Engineering a Minibinder Against Elongin-A

The starting design was a 64-residue minibinder with three helices, modelled against a largely helical surface of Elongin-A.

Target sequence: MPERKRKAPTLVDLCVNVAISHVRYLGDVGETDLLLLDRILPHCTLDQLMHVEKSTVGRDLSPVTDKLWKRFYELQFGEANANLAIERMSRCKASFRWRDLYEAKLKVIAKQEDEAVARLRQSYKKEDTSMFFFYFAYLCFIAYCYDL

Starting binder sequence: MSFLRLSKDKEAQDVFQLVLKMPEQAGDSKGSEIINELISELEKFDSPDAKQYISDLREYLKSN

Predicted complex (target, then binder):
Amino acid sequence: MPERKRKAPTLVDLCVNVAISHVRYLGDVGETDLLLLDRILPHCTLDQLMHVEKSTVGRDLSPVTDKLWKRFYELQFGEANANLAIERMSRCKASFRWRDLYEAKLKVIAKQEDEAVARLRQSYKKEDTSMFFFYFAYLCFIAYCYDL
Amino acid sequence: MSFLRLSKDKEAQDVFQLVLKMPEQAGDSKGSEIINELISELEKFDSPDAKQYISDLREYLKSN
């Protein structure tokens, strides 16, 4: 409890805390030590992490960011889907970055939604054009409401 | 000042330089908020190194 035994934080701790408080402004992290980035980058949102990686050209940040992308994958698609991805990589002896898996998963979902809409539109054309417009509008509304 | 490197503390210098790059991303007015927060935290230290960093940061604010 005693504030009298408290030593001042190190200059490293002070600077790290300031960086964390303003993580939204991070871009190119240059050659900053990965151990320091490991303390700072976990505080990024998905968009902020993407910006940091995009802005940091010529350096592979995956040693500290890959676990953060795994976390985002789990939050967006669930642990079951993340575990399936792990099993698939193990069976195929493949190693992919979680950012690449995240982006690929988004593409698969978008394609499945486009195909489902297209099949419904094709089936509906054989019945009635006026019913098509009503039905299509309803299905598009449902798809958009539950897709994000 | 010969203390700009914090003697041999490379980690402190690395993260200090990272914080200094944030104003470039944030724009001049929001960058000054970041630098002023760093100054405020450094003022809690009682050391010649911290005083030198505060002086350098204040001069940085004047040029930006």

The binder's first helix laid Val15, Leu18, Val19 and Met22 across a nonpolar patch that included target Cys15, Val16, Ala19, Leu26 and Val29. Its second helix met target Leu14, His22 and Tyr25, and its third reached target Leu11 through Tyr53.

All structures and outcomes here were computed, not measured, and came from comparing predicted interfaces. Each step edited the best binder so far, called the template.

Step 1. Ala12 to Tyr, Lys21 to Thr and Ile34 to Gln were made together. Ala12 had touched target Leu11, Lys21 had formed a salt bridge and a backbone hydrogen bond with target Asp28, and Ile34 had rested on target His22 and Tyr25. It seemed that the edits left predicted affinity far lower. The variant could not be placed reliably on the target. Crowding at position 12 or loss of the salt bridge may have contributed, but the effects could not be separated.

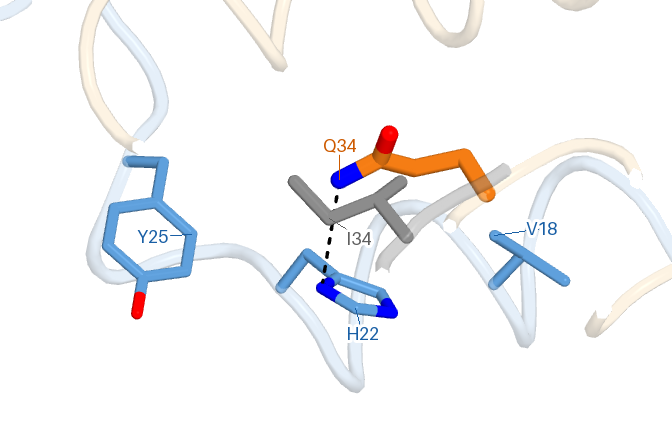
Binder Ile34 to Gln near target Val18, His22 and Tyr25, with the old side chain gray, the new one orange and target residues blue. Only one of the repeated predictions is pictured each time, with dashes for its possible hydrogen bonds; a bond that most other predictions lack is treated as absent in the text.

Step 2. Asp14 to Gln changed a residue that had only grazed target Thr32, Asp33 and Leu36. Set against the template, the variant showed superior predicted binding and replaced it. Gln14 lay against target Thr32 and hydrogen-bonded to the backbone of target Asp33. The longer, neutral amide probably reached this loop more easily while removing a negative charge near an acidic residue.

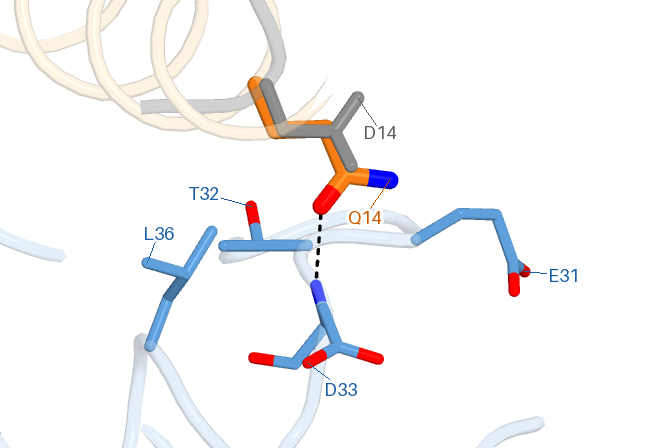
Binder Asp14 to Gln near target Glu31, Thr32, Asp33 and Leu36.

Step 3. Leu38 to Val shortened a side chain in contact with target Val18. The prediction: a worse binder. Val38 still touched the same residue, so the contacts did not explain the loss. Valine's poor helix-forming tendency was one possible cause.

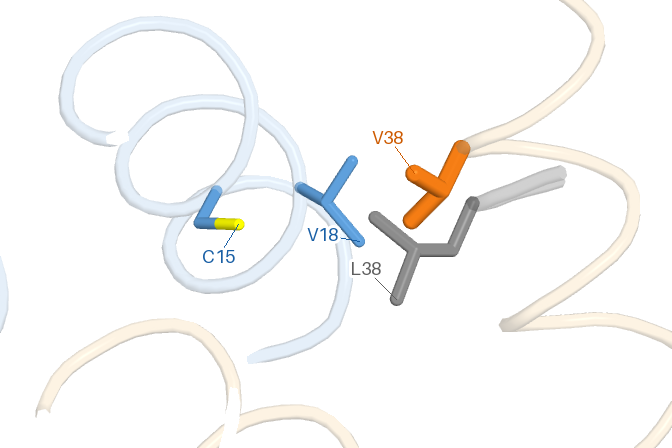
Binder Leu38 to Val near target Cys15 and Val18.

Step 4. Lys30 to Ile, Ile34 to Lys and Glu41 to Gln altered the second helix. Lys30 had touched target Tyr25, Ile34 had met target His22 and Tyr25, and Glu41 had skimmed target Leu14 and Val18. Predicted binding after these edits was greatly reduced. No dependable complex emerged, though a charge at position 34 may have been a poor match for the target's two rings.

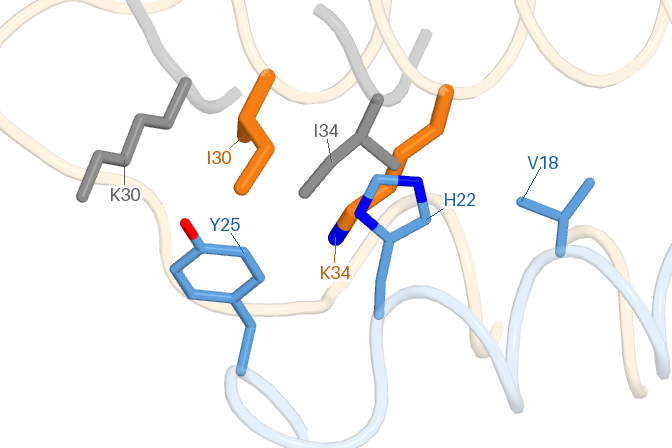
Binder Ile34 to Lys and Lys30 to Ile near target Val18, His22 and Tyr25.

Step 5. Met1 to Ser accompanied Met22 to Arg. Met1 had made no lasting contact, whereas Met22 had nestled among target Ala19, His22, Tyr25 and Leu26. The variant was expected to bind about as well as the template, which was retained. Of those partners, Arg22 kept only Tyr25. Gains elsewhere, including a hydrogen bond from binder Glu37 to target Ser21, may have offset the losses.

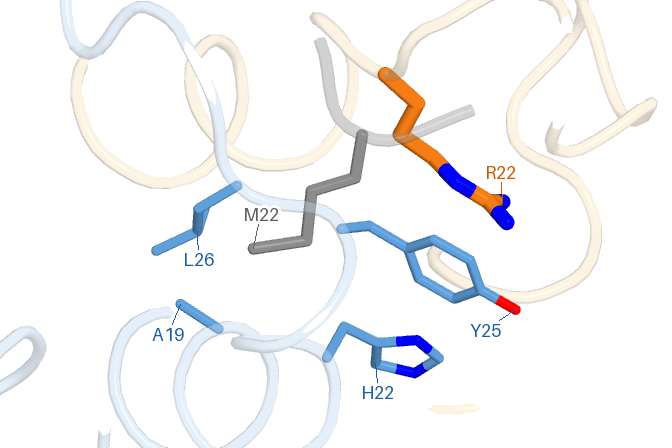
Binder Met22 to Arg near target Ala19, His22, Tyr25 and Leu26.

Step 6. Leu18 to Lys and Tyr53 to Arg came next. Leu18 had leaned on target Leu26 and Val29, and Tyr53 on target Leu11. The pair appeared to leave computed affinity far lower. The binder's position became uncertain, plausibly because both edits brought charges to nonpolar partners that could not repay the cost of shedding water.

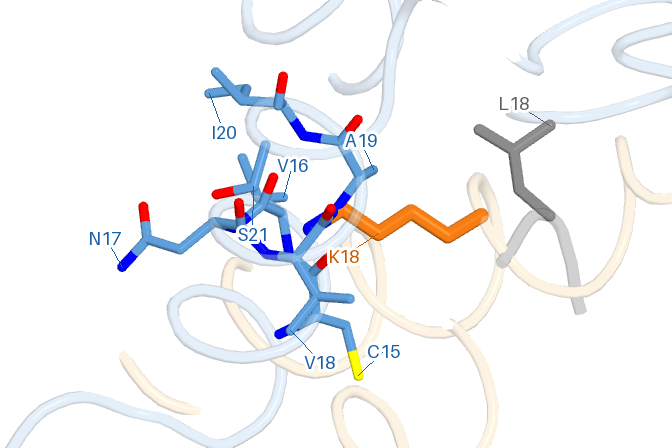
Binder Leu18 to Lys, with the variant laid onto the earlier design's pose and target Cys15 through Ser21 drawn.

Step 7. Glu37 to His was paired with Glu41 to Gln. Glu37 had hydrogen-bonded to target His22, and Glu41 had scarcely reached target Leu14 and Val18. Compared with the template, the variant was superior in predicted binding, and both edits were kept. His37 preserved the hydrogen bond, and both new residues settled against target Val18. Neutral side chains probably suited this nonpolar spot better than two carboxylates did.

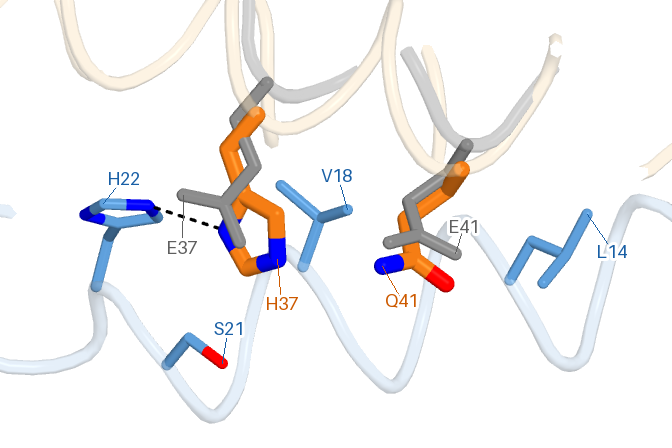
Binder Glu37 to His and Glu41 to Gln near target Leu14, Val18, Ser21 and His22.

Step 8. Lys21 to Arg, Ala26 to Arg and Tyr53 to Ile were combined. In this template, Lys21 had only brushed target Asp28 and Gly30, while Ala26 had touched target Tyr25 and Tyr53 had met target Leu11. The modelled result: a worse binder. Arg21 gained a salt bridge and a backbone hydrogen bond with target Asp28, and Arg26 stayed on target Tyr25, but Ile53 had no stable partner. Lost packing around target Leu11 may have outweighed the polar gains.

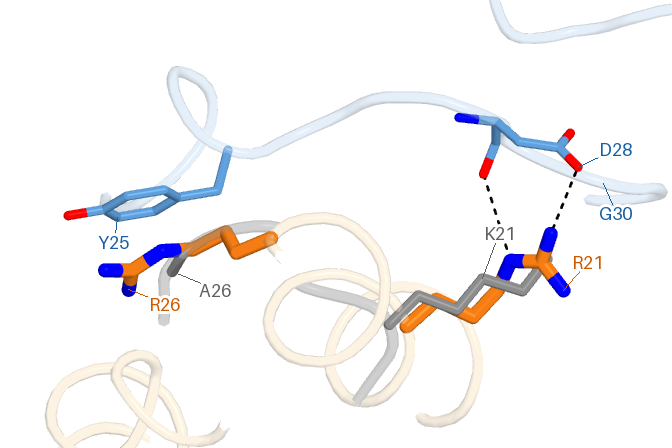
Binder Lys21 to Arg and Ala26 to Arg near target Tyr25, Asp28 and Gly30.

Step 9. Val15 to Tyr was made with Leu38 to Ile. Val15 had sat against target Cys15, Val16 and Leu36, and Leu38 against target Val18. Computed binding after the edits fell sharply. No trustworthy arrangement of the two proteins was found. The rigid tyrosine ring may have been too bulky, although an isoleucine, branched near the backbone like the valine of step 3, could also have hurt.

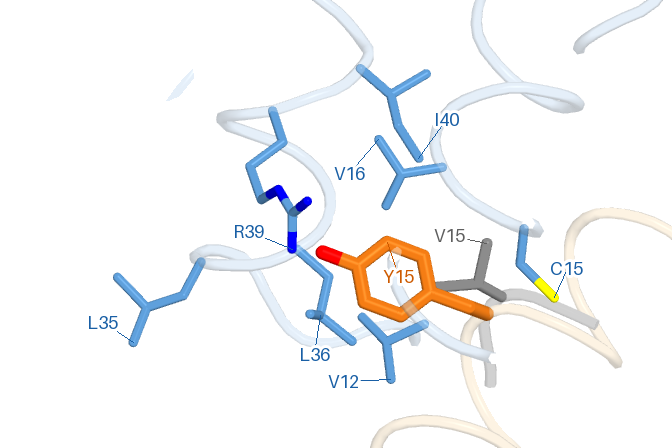
Binder Val15 to Tyr near target Cys15, Val16, Leu36 and Ile40.

Step 10. Glu11 to Lys was joined by His37 to Asn. Glu11 had contacted target Val12 and Leu36, while His37 had touched target Val18 and hydrogen-bonded to target His22. The variant was predicted to bind about as tightly as the template and was not adopted. Lys11 kept target Leu36, and Asn37 touched target His22 without the hydrogen bond. Reversing the charge near target Asp33 may have balanced the lost contacts.

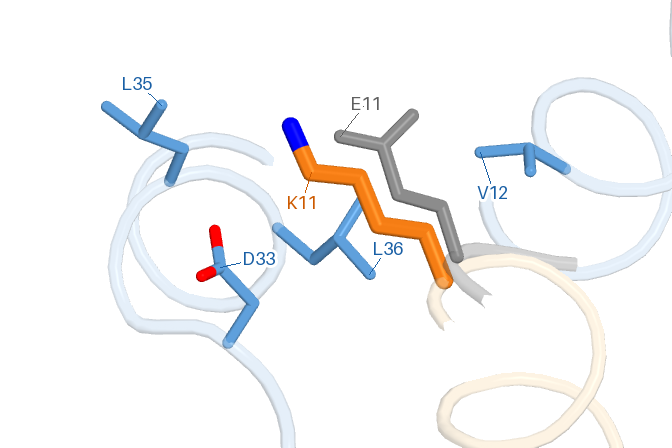
Binder Glu11 to Lys near target Val12, Asp33, Leu35 and Leu36.

Step 11. Ala12 to His and Tyr53 to Phe changed two neighbours of target Leu11, of which Ala12 had also touched target Val12. It seemed that these edits left modelled affinity much lower. The binding geometry was too uncertain to give contacts. Since phenylalanine preserved the ring at position 53, crowding at position 12 was the likelier cause, consistent with step 1.

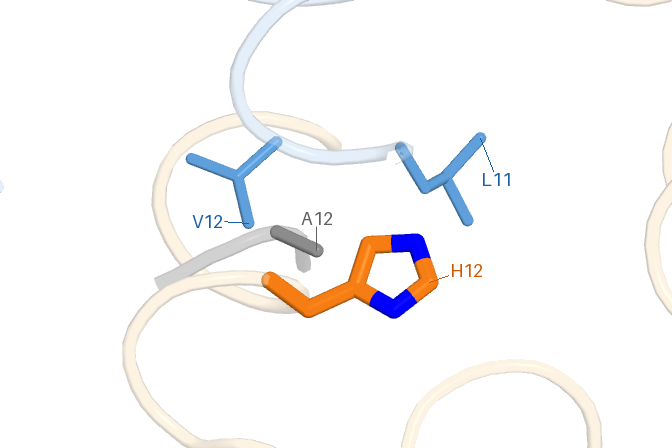
Binder Ala12 to His near target Leu11 and Val12.

Step 12. Asp9 to Gln was combined with Lys30 to Leu. Asp9 had made glancing contact with target Val12, and Lys30 had lain along target Tyr25. Set against the template, the variant showed inferior predicted binding. Leu30 still met target Tyr25, Gln9 held no steady contact, and target Cys15 exchanged binder Phe16 for binder Leu38 as a partner. These shifts offered no clear explanation.

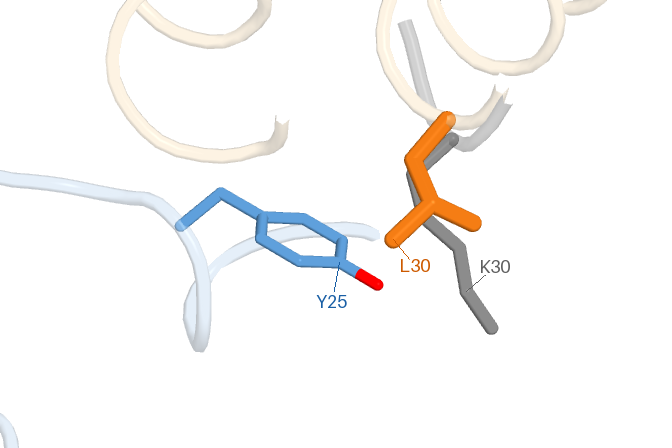
Binder Lys30 to Leu near target Tyr25.

Step 13. Leu4 to Ala came with Val15 to Met. Leu4 had lacked a regular partner, while Val15 had touched target Cys15, Val16 and Leu36. The prediction: a better binder, which became the template. Met15 kept those partners and added target Ile40, whereas Ala4 remained off the interface. Flexible methionine may have fitted where tyrosine could not, though neither edit was tested alone.

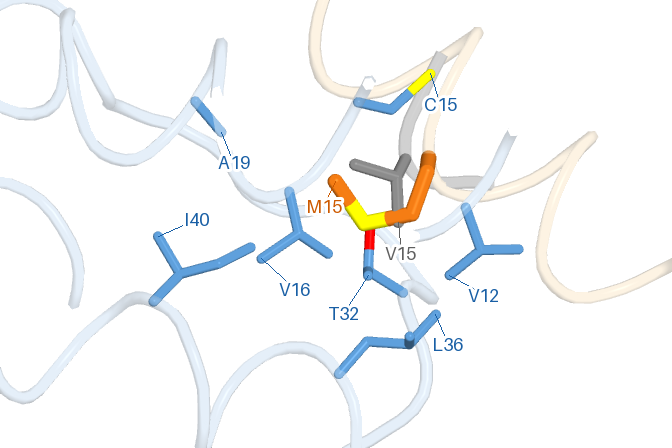
Binder Val15 to Met near target Cys15, Val16, Leu36 and Ile40.

Step 14. Gln14 to His and Leu18 to Ile altered the first helix. Gln14 had hydrogen-bonded to the backbone of target Glu31 and Asp33, and Leu18 had covered target Leu26 and Val29. Predicted binding after the pair was greatly reduced. His14 touched target Glu31 but made neither hydrogen bond, and Ile18 traded target Leu26 for Thr32. This target loop probably required both a well-placed amide and a particular nonpolar shape.

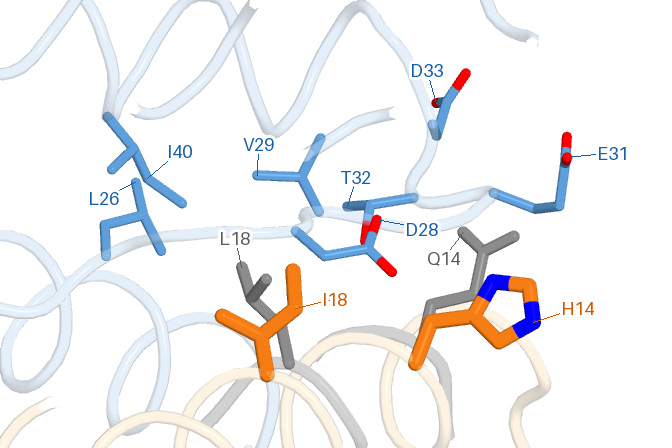
Binder Leu18 to Ile and Gln14 to His near target Leu26, Val29, Glu31, Thr32 and Asp33.

Step 15. His37 to Asp and Leu38 to Ala replaced two residues resting on target Val18, the first also hydrogen-bonded to target His22. The variant was expected to bind far less tightly than the template. Asp37 kept the hydrogen bond but lost target Val18, which Ala38 still touched. Restoring an acid here while shrinking its neighbour may have left that nonpolar surface poorly covered.

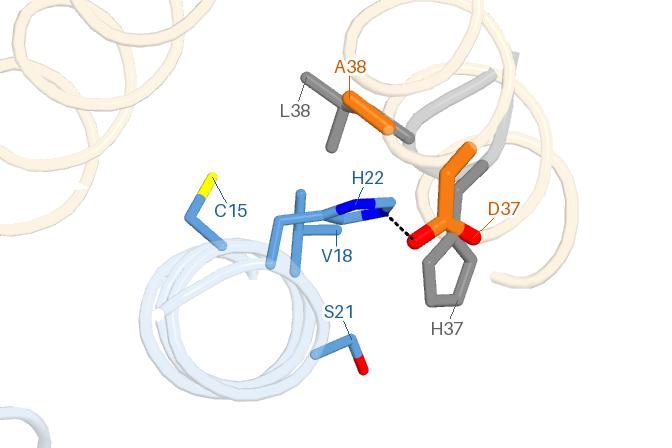
Binder His37 to Asp and Leu38 to Ala near target Cys15, Val18, Ser21 and His22.

Step 16. Lys10 to Arg was paired with Val19 to Ile. Lys10 had made no consistent contact, and Val19 had touched target Cys15. The edits appeared to leave predicted affinity higher, and both were carried forward. Ile19 spanned target Cys15 and Val18, while Arg10 just reached target Asp33. Fuller nonpolar packing, weak charge attraction or both could have helped.

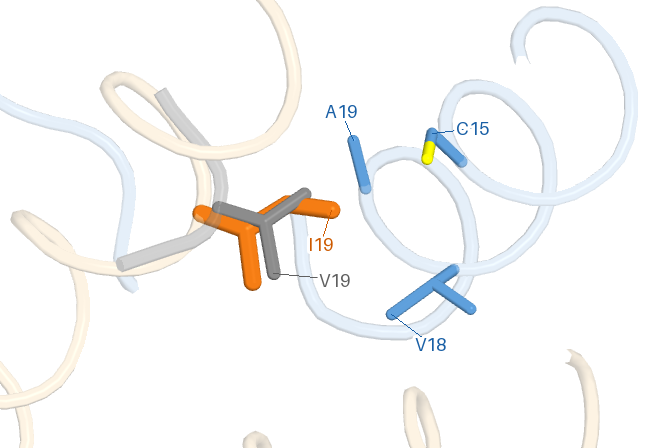
Binder Val19 to Ile near target Cys15, Val18 and Ala19.

Step 17. Leu38 to Ala, Leu42 to Ile and Phe45 to Asp were made together. Leu38 had met target Val18, Leu42 had grazed target Leu11, and Phe45 had covered target Thr10, Leu11 and Leu14. Against the template, predicted binding was superior, and all three edits were kept. Ala38 hardly reached target Val18, but Ile42 engaged target Leu11 and Cys15, and Asp45 retained target Leu11. Binder Lys44 and Ala50 newly met target Leu14 and Leu11, respectively. The smaller side chains may have let the helices settle differently, suggesting that the effect of Ala38, also present in step 15, depended on its neighbours.

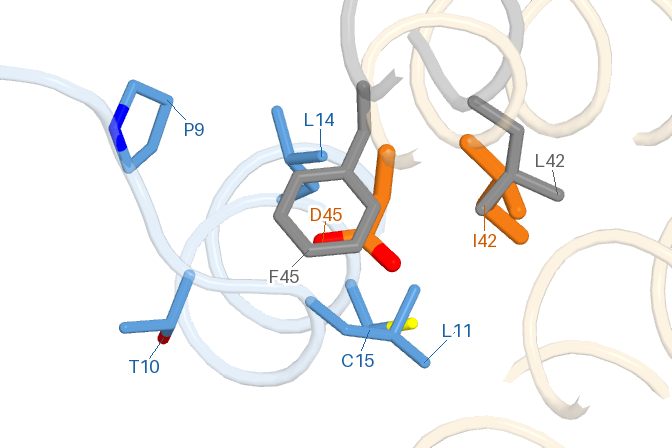
Binder Phe45 to Asp and Leu42 to Ile near target Thr10, Leu11, Leu14 and Cys15.

The design from step 17 was the best overall. Its interface was modelled with confidence, and its predicted binding was far better than that of the starting design.

Final binder sequence: MSFARLSKDREAQQMFQLILKMPEQAGDSKGSEIINHAISQIEKDDSPDAKQYISDLREYLKSN

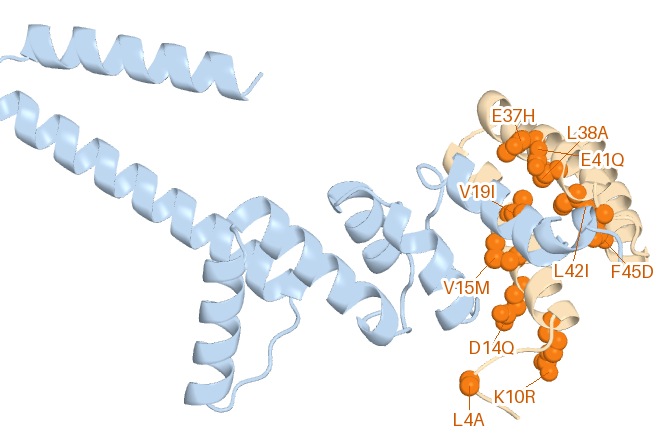
The final complex, with the target pale blue, the binder pale orange and side chains that differ from the start as orange spheres.

The predictions favored a nonpolar core on the binder's first helix: flexible Met15 reaching target Leu36 and Ile40, Leu18 against target Leu26 and Val29, and Ile19 over target Cys15 and Val18. Around it they favored neutral polar residues, with Gln14 bonding to the backbone of target Glu31 and Asp33, His37 bonding to target His22, and Gln41 beside target Val18. Binder Met22 and Ile34 covered target His22 and Tyr25, although a variant with Arg22 was tolerated. Target Leu11 was best served by small Ala12, aromatic Tyr53, and Ile42 introduced together with Ala38 and Asp45.

The predictions disfavored variants with rings at binder positions 12, 14 or 15, positive charges at 18, 34 or 53, acids at 14 or 37, or valine at 38. Apart from the preferences for glutamine over aspartate at 14 and leucine over valine at 38, these lessons were inferred from combined edits.